# Reading a Designed Interface on a PqqD Family Protein

The target is a PqqD family protein from a Gemmatimonadaceae bacterium.

Target sequence: MPLPIPHPDVIARALPDGSVLFHSSTEVYFGLNETGTLIWNALAEGAGSEEALTAAVLTRWPDASAGDVSCHVRELLADLSAEGLVVDPEAGVLRR

Starting binder, 91 residues: HLLRKYKWHPTFKNLPESPEMRKYIEEEVAKARKEIEKLIEELEKQGASEEEIYRAVLEVKLEMYVKVYKKAKEIAEASGEDEDWLFRRRR

Every structure here is a computer model, and every effect on binding is a prediction made from those models, not a laboratory measurement.

## Step 1: K73Y

Lys73 sits on the binder's third helix, where its positive charge forms a salt bridge with the target's Asp17. The mutation replaces it with tyrosine, which is bulky, aromatic and uncharged.

The short version for K73Y: likely worse binding. The starting design remains the best design so far. The model gives no reliable placement for Tyr73, so its new contacts can't be read. The probable cost is the lost charge pairing, since tyrosine cannot form a salt bridge with Asp17.

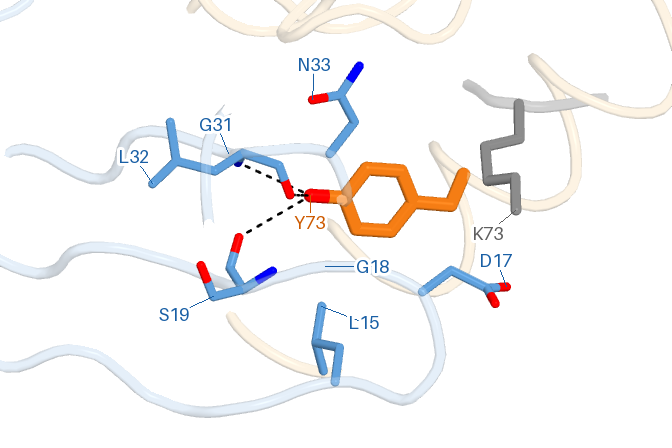
K73Y on the binder, with the old side chain in gray, the new one in orange and target residues including Asp17, Leu15 and Leu32 in blue. The close-ups each come from a single predicted structure, whose polar contacts are dashed; the text follows the consensus of the predictions, so the two can differ.

## Step 2: Y69R and R88G

Two mutations arrive together. Tyr69, one helical turn before Lys73, packs against the target's Leu32. Arg88, in the binder's C-terminal loop, rests on the target's His72. The first becomes arginine, the second glycine.

Grafting Y69R and R88G onto the best design so far is predicted to improve its grip on the target by a wide margin, and both are carried forward. Arg69 now forms a salt bridge with Asp17, hydrogen-bonds to the backbone of Asp17, Ser19 and Leu32, and packs on Leu15. Gly88 has only a slight contact with Asn33. Arginine's charge near an acidic residue is a likely contributor, though this pair alone cannot show how the credit divides.

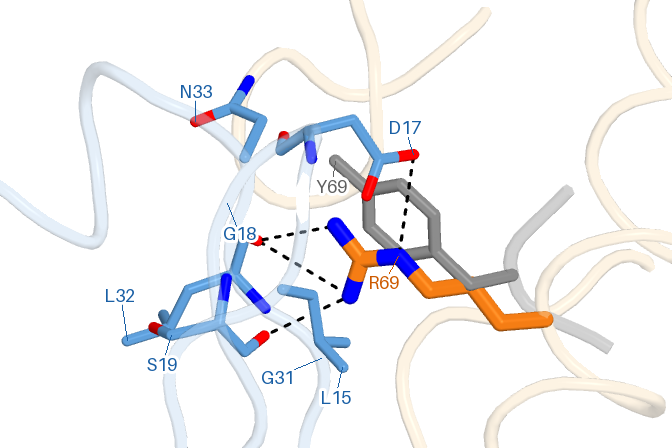
Y69R on the binder's third helix, near the target's Asp17, Ser19 and Leu32.

## Step 3: K13E and K61Q

Lys13 lies on the binder's first strand. Its backbone pairs with that of the target's Tyr29, while its side chain packs on Phe30 and forms a salt bridge with Glu83. Lys61, on the third helix, forms a salt bridge with the target's Glu27. One lysine becomes glutamate, the other neutral glutamine.

Following K13E and K61Q, the modelled binder–target complex shows severely impaired binding, so neither mutation is kept. Neither new side chain has a trustworthy position. A plausible reason is electrostatic: both lysines faced acidic target residues, and the pair of mutations removes one positive charge and reverses the other.

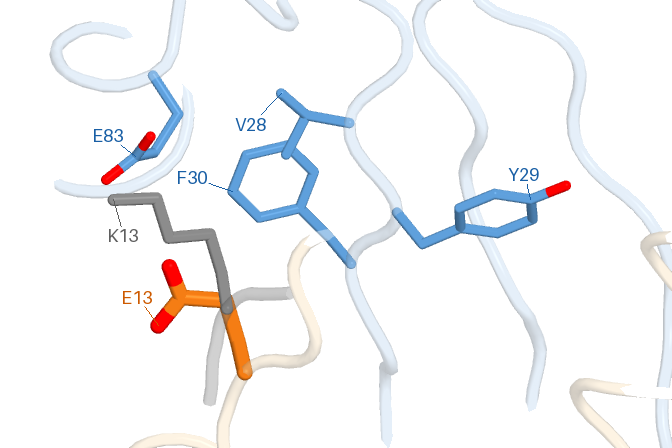
K13E on the binder's first strand, near the target's Tyr29, Phe30 and Glu83.

## Step 4: D82E and F87W

Asp82 is a loop residue with no lasting contact with the target. Phe87, further along the same loop, only grazes the target's Asn33 in the current model. The mutations lengthen the acidic side chain at 82 and put a larger aromatic ring at 87.

The D82E and F87W variant is thought to leave this binder better able to bind the target, a plain predicted gain, and it becomes the best design so far. Glu82 still touches nothing steadily. Trp87, by contrast, packs on Phe30, Leu32, His72 and Leu76, and its backbone hydrogen-bonds to Asn33. The broader ring probably covers more nonpolar surface, but the two mutations were not tested apart.

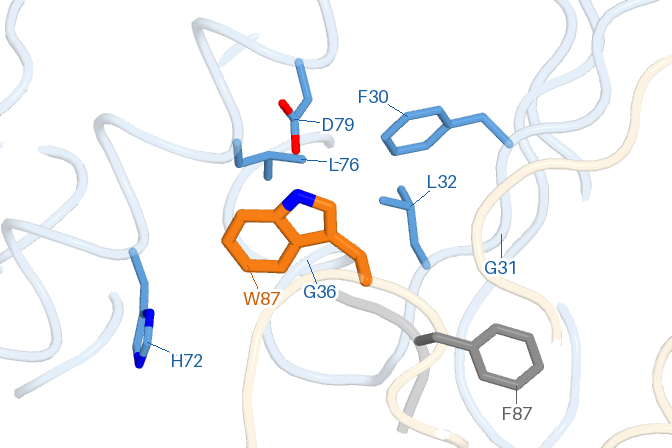
F87W in the binder's C-terminal loop, near the target's Phe30, Leu32, His72 and Leu76.

## Step 5: K13L and K61W

The same two lysines change again, this time to large nonpolar residues. Lys13 still has its backbone pairing with Tyr29, its packing on Phe30 and its salt bridge with Glu83. Lys61 still pairs with Glu27.

Under K13L and K61W, the interface with the target is predicted to become much weaker, and the mutations are dropped. The binder shifts in the model. Leu13 makes only a faint contact with Gly31, Trp61 packs on Tyr29, and binder residues Trp8 and Pro10 lose contacts with Glu27 and Tyr29. Nonpolar side chains cannot replace either salt bridge, which may explain much of the loss.

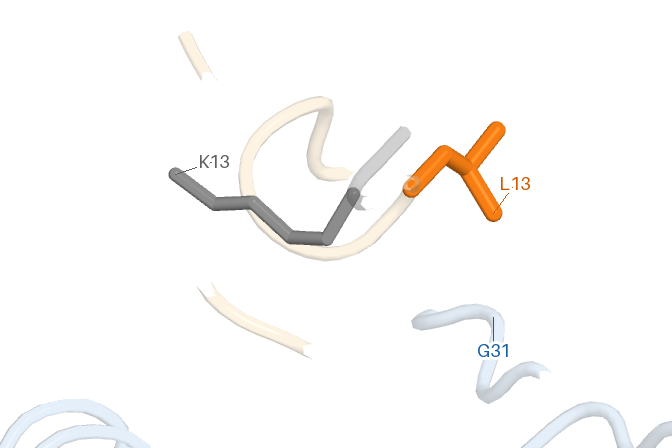
K13L near the target's Gly31, with the old binder laid onto the new pose.

## Step 6: F12Y and L62T

Phe12, on the binder's first strand, packs on the target's Tyr29. Leu62, on the third helix, packs on Arg13. Phe12 gains a hydroxyl group as tyrosine, while Leu62 becomes the smaller, more polar threonine.

F12Y and L62T within the binding region of the binder are predicted to disfavor binding to the target strongly, so the best design so far stands. Tyr12 has no steady contact. Thr62 does rather well locally, packing on Arg13 and Tyr29 and hydrogen-bonding to Tyr29, partly through its own backbone. But the pose moves, and Trp8 and Thr11 lose contacts with Glu27. The new polar contacts perhaps fail to repay what the strand gives up.

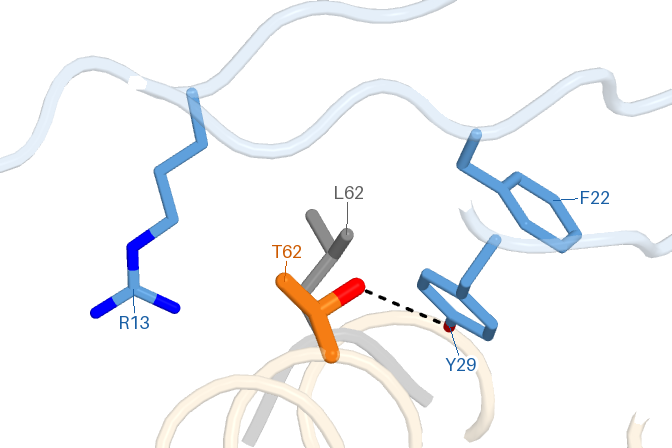
L62T on the binder's third helix, near the target's Arg13, Phe22 and Tyr29.

## Step 7: M64Q and Y65W

Met64 and Tyr65 are neighbors on the third helix. Met64 packs on the target's Tyr29; Tyr65 packs on Leu15, Val20 and Tyr29. The mutations make 64 polar and 65 larger.

The short version for M64Q and Y65W: likely much worse binding. Neither is carried forward. Gln64 loses its steady contact, while Trp65 packs on Val20, Tyr29 and Phe30 and hydrogen-bonds to the backbone of Phe30. The pose shifts here too: the loop near binder residue 85 gains contacts, but Trp8 and Thr11 again lose theirs with Glu27. The added bulk at 65 may be hard to accommodate, although M64Q could share the blame.

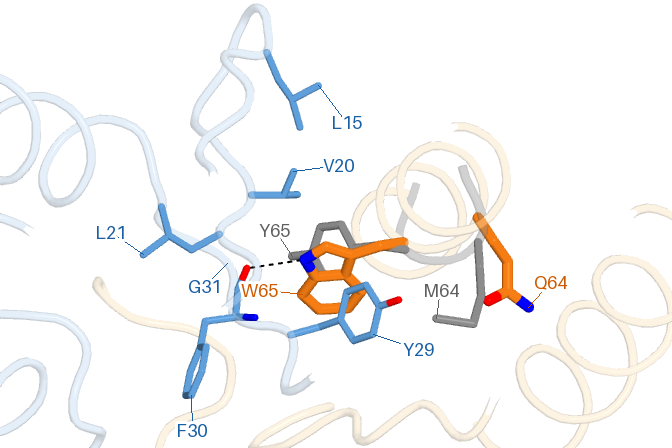
Y65W and M64Q on the binder's third helix, near the target's Val20, Tyr29 and Phe30.

## Step 8: R69Y

This single mutation returns position 69 to the starting design's tyrosine. Arg69 currently has its salt bridge with Asp17, hydrogen bonds to the backbone of Asp17, Ser19 and Leu32, and packing on Leu15.

Grafting R69Y onto the best design so far is predicted to loosen its grip on the target considerably, so arginine stays. Tyr69 keeps only the packing on Leu15. Trp87 also loses its packing on Phe30 and its backbone hydrogen bond to Asn33. Because nothing else was changed, this step points to Arg69 itself as important, probably through its charge and hydrogen bonding.

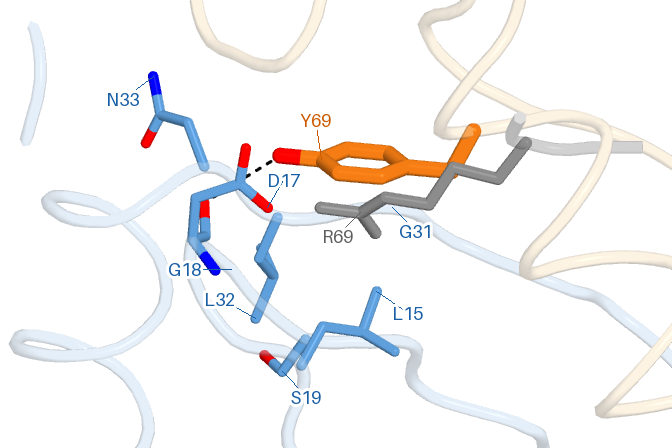
R69Y on the binder's third helix, near the target's Leu15, Asp17, Ser19 and Leu32.

## Step 9: E59A and K61E

Glu59 and Lys61 form two salt bridges from the third helix, to the target's Arg13 and Glu27 respectively. Alanine removes the charge at 59, and glutamate reverses it at 61.

Following E59A and K61E, the binder–target complex shows greatly impaired binding in the predictions, and the mutations are set aside. The model places neither new residue with confidence. The likeliest explanation is lost charge matching: one partner disappears, and the other now carries the same charge as Glu27.

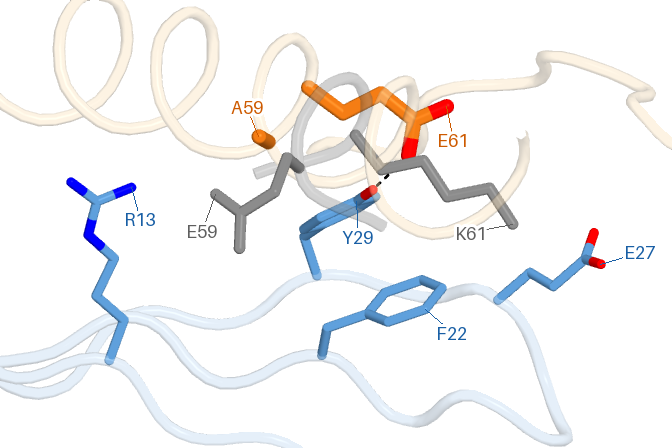
K61E and E59A on the binder's third helix, near the target's Arg13 and Glu27.

## Step 10: F12T and K61P

Phe12 still packs on Tyr29, and Lys61 still forms its salt bridge with Glu27. Now 12 becomes the small, polar threonine, and 61 becomes proline.

The F12T and K61P variant is thought to leave this binder far less able to bind the target, so the best design so far is unchanged. Again, neither replacement has a dependable position. Proline fits poorly within a helix and has no charge to offer Glu27, while threonine lacks an aromatic ring. Either change could hurt, and the result doesn't separate them.

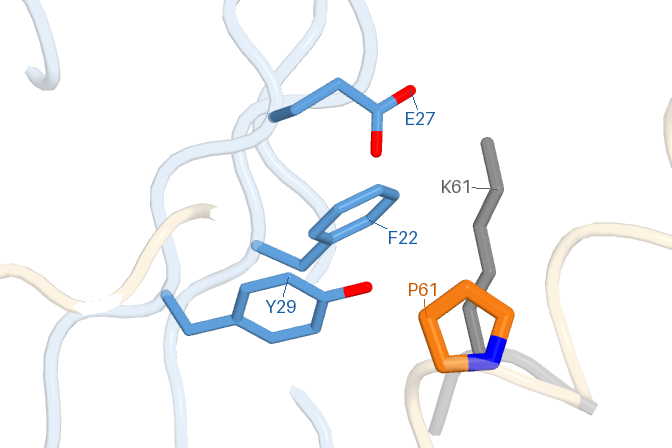
K61P near the target's Phe22, Glu27 and Tyr29, with the variant laid onto the earlier design's pose.

## Step 11: R69K and L86Q

Arg69 becomes lysine, which keeps the positive charge but has a different end group. In the C-terminal loop, Leu86, which packs on the target's Asn33, becomes polar glutamine.

Under R69K and L86Q, the interface with the target is predicted to become much weaker, and neither mutation is adopted. Lys69 keeps its packing on Leu15 and its hydrogen bond to the backbone of Leu32, but loses the salt bridge with Asp17 and the bonds to Asp17 and Ser19. Gln86 still packs on Asn33 and adds a backbone hydrogen bond to it. Lysine's simpler end group probably cannot satisfy as many partners as arginine's, though L86Q may also matter.

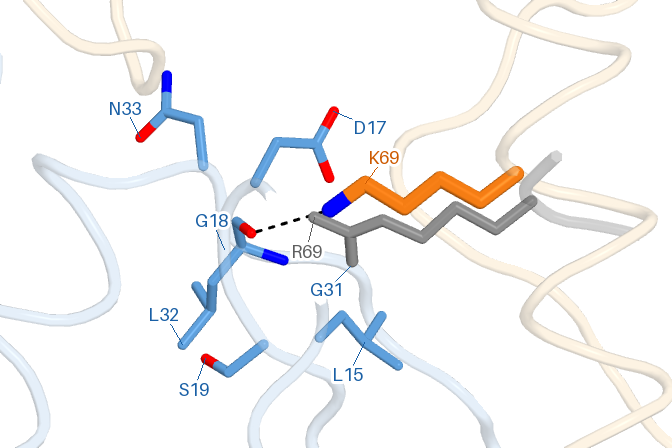
R69K on the binder's third helix, near the target's Leu15, Asp17, Ser19 and Leu32.

## Step 12: Y65G

Tyr65 packs on the target's Leu15, Val20 and Tyr29. Glycine removes the whole side chain, and it usually makes a helix more flexible.

Y65G within the binding region of the binder is predicted to favor binding to the target, a plain gain that makes this the best design so far. Gly65 itself only brushes Val20 and Tyr29, but the pose shifts. Lys13 gains backbone pairing with Gly31, and Lys61 packs on Phe22 and adds a backbone hydrogen bond to Tyr29. In exchange, Trp8 loses a hydrogen bond to Glu27, and Trp87 loses its contacts with Phe30 and Asn33. Less bulk at 65 may let the surrounding residues settle closer.

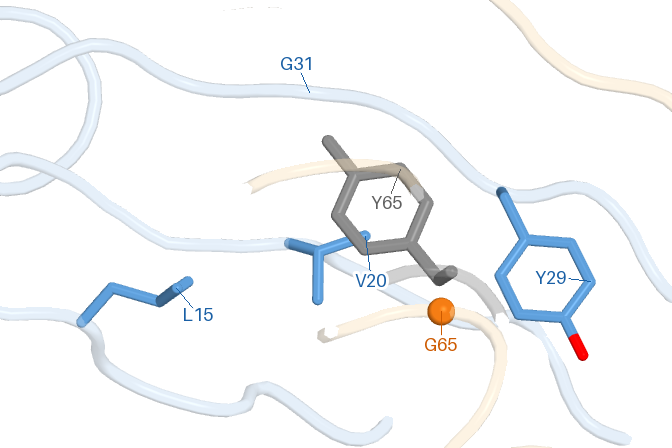
Y65G on the binder's third helix, near the target's Leu15, Val20 and Tyr29.

## Step 13: V66E

Val66, next along the helix, packs on the target's Arg13 and Leu15. Glutamate introduces a negative charge beside Arg13.

The short version for V66E: likely no change. Valine therefore stays in the best design so far. Glu66 keeps both packing contacts and gains a salt bridge with Arg13, while Arg69 loses its packing on Ser19. The new charge pairing may simply be offset by the cost of burying a charged group.

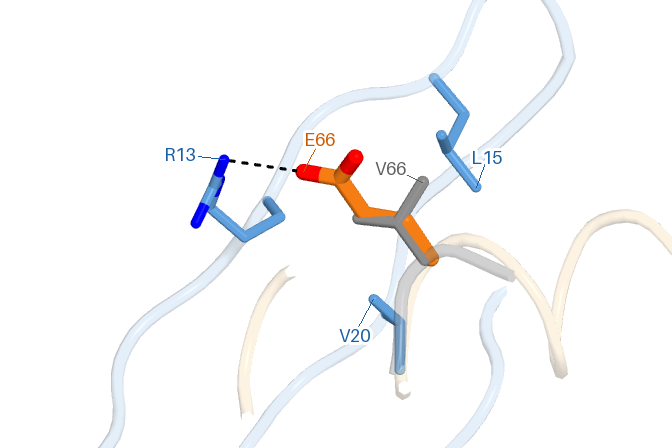
V66E on the binder's third helix, near the target's Arg13, Leu15 and Val20.

## Step 14: F12Y and E59S

F12Y returns with a new partner. Phe12 packs on Tyr29, and Glu59 holds its salt bridge with Arg13. Serine at 59 is shorter and uncharged.

Grafting F12Y and E59S onto the best design so far is predicted to loosen its grip on the target, and both are left out. Tyr12 still packs on Tyr29, but Ser59 has no steady contact. Trp8 regains a hydrogen bond to Glu27, while Lys13 loses its pairing with Gly31 and its packing on Glu83, and Asn14 loses its packing on Phe30. The missing salt bridge at 59 is a reasonable suspect, not a proven one.

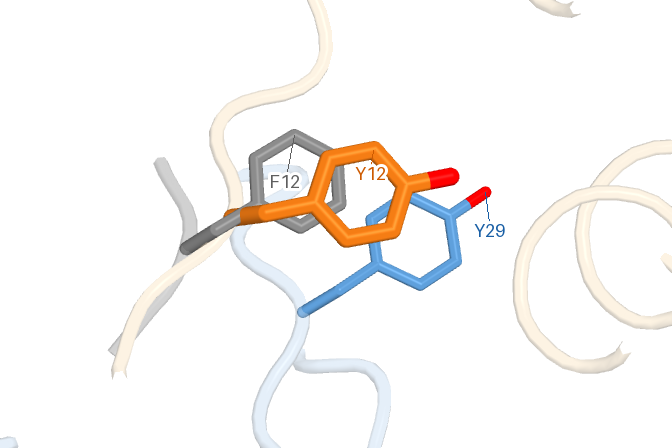
F12Y on the binder's first strand, near the target's Tyr29.

## Step 15: R89L

Arg89 lies near the binder's C-terminus and has no steady contact with the target. Leucine swaps its positive charge for a nonpolar side chain.

Following R89L, the binder–target complex shows impaired binding in the predictions, so arginine is retained. Leu89 lightly touches Asn33 and Leu76. Thr11 and Lys13 gain packing on Val28, and Leu86 on Leu32, but Lys13 loses its pairing with Gly31 and its packing on Glu83, and Asn14 its packing on Phe30. Those strand losses may outweigh the gains; the contacts don't show why a change at 89 would cause them.

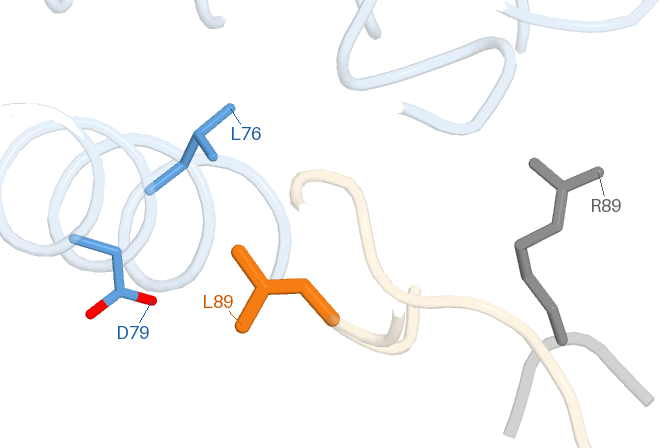
R89L near the target's Leu76 and Asp79, with the old binder laid onto the new pose.

## Step 16: W85Q

Trp85, in the C-terminal loop, packs on the target's Thr35. Glutamine is smaller and polar.

The W85Q variant is thought to leave this binder less able to bind the target, and tryptophan stays. Gln85 gains backbone hydrogen bonds to Asn33 and Thr35, yet Lys13 loses its pairing with Gly31 and its packing on Glu83, and Asn14 loses a hydrogen bond to Gly31's backbone. Losing the large aromatic surface may cost more than the added hydrogen bonds return.

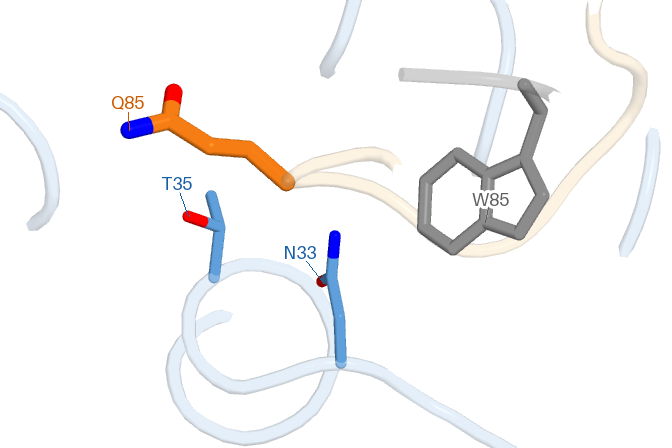
W85Q near the target's Asn33 and Thr35, with the old binder laid onto the new pose.

## Step 17: W85M

The same tryptophan, still packed on Thr35, now becomes methionine: nonpolar and flexible, but not aromatic.

Under W85M, the interface with the target is predicted to become weaker, and the mutation is not kept. Met85 has more neighbors than Trp85 did, packing on Asn33, Thr35, His72 and Leu76, with backbone pairing to Asn33. Meanwhile, Lys13 loses its pairing with Gly31 and its packing on Glu83, and Asn14 its packing on Phe30. Local contacts alone don't account for the result; the weakened strand may.

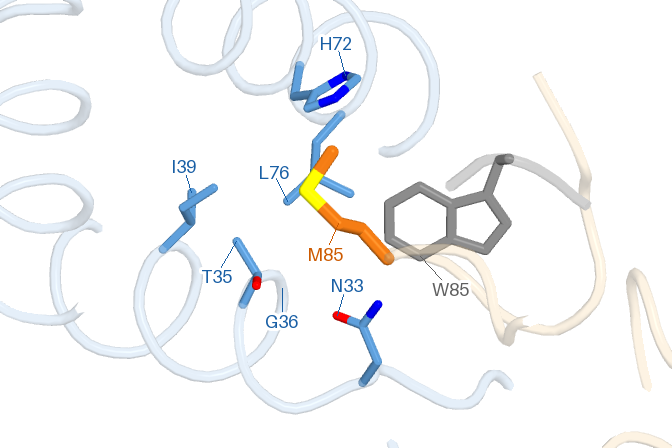
W85M near the target's Asn33, Thr35, His72 and Leu76, with the old binder laid onto the new pose.

## The final design

The overall best is the design from step 12, carrying Y69R, R88G, D82E, F87W and Y65G. It is predicted to bind far better than the starting design.

Final binder sequence: HLLRKYKWHPTFKNLPESPEMRKYIEEEVAKARKEIEKLIEELEKQGASEEEIYRAVLEVKLEMGVKVRKKAKEIAEASGEEEDWLWGRRR

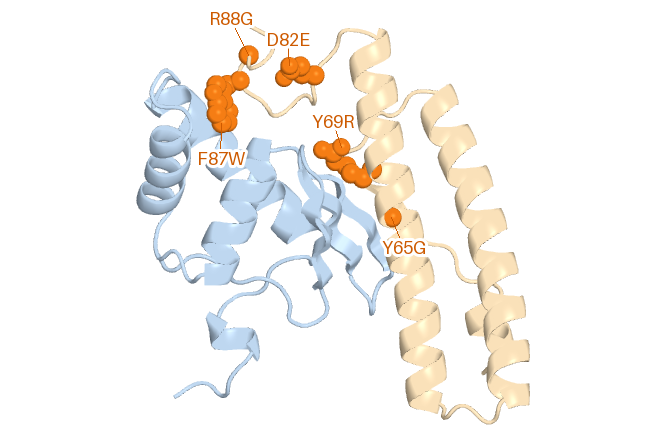
The whole final complex, with the target in pale blue, the binder in pale orange and the side chains that differ from the start as orange spheres.

## What this target wants from a binder

The predictions favor a binder that matches the target's charges. Position 69 is the clearest case: arginine serves Asp17 and nearby backbone groups, tyrosine alone is much worse, and lysine also fares badly, though alongside L86Q. Lysine beats tyrosine at 73, tested before Arg69 was present. Lysines at 13 and 61 suit Glu83 and Glu27, and every replacement tried there did poorly, but always in pairs. Glu59, facing Arg13, carries the same caveat.

The first strand needs to keep its backbone pairing with target residues 27 to 31. An aromatic residue at 12 suits Tyr29; phenylalanine is the safe choice, as tyrosine and threonine appeared only in losing pairs. Nonpolar residues at 62 and 64 are likewise favored, with the same uncertainty.

At 65, small wins: glycine outdoes tyrosine, and tryptophan failed alongside M64Q. Position 66 tolerates valine or glutamate. In the C-terminal loop, tryptophan is preferred at 85 over glutamine or methionine, and tryptophan at 87 probably helps cover the surface around His72. Arginine at 89 is better kept than replaced by leucine, even without a clear contact to explain it.

What to avoid is acidic or nonpolar side chains facing Glu27 and Glu83, extra bulk at 65, and any local gain that pulls the first strand out of place.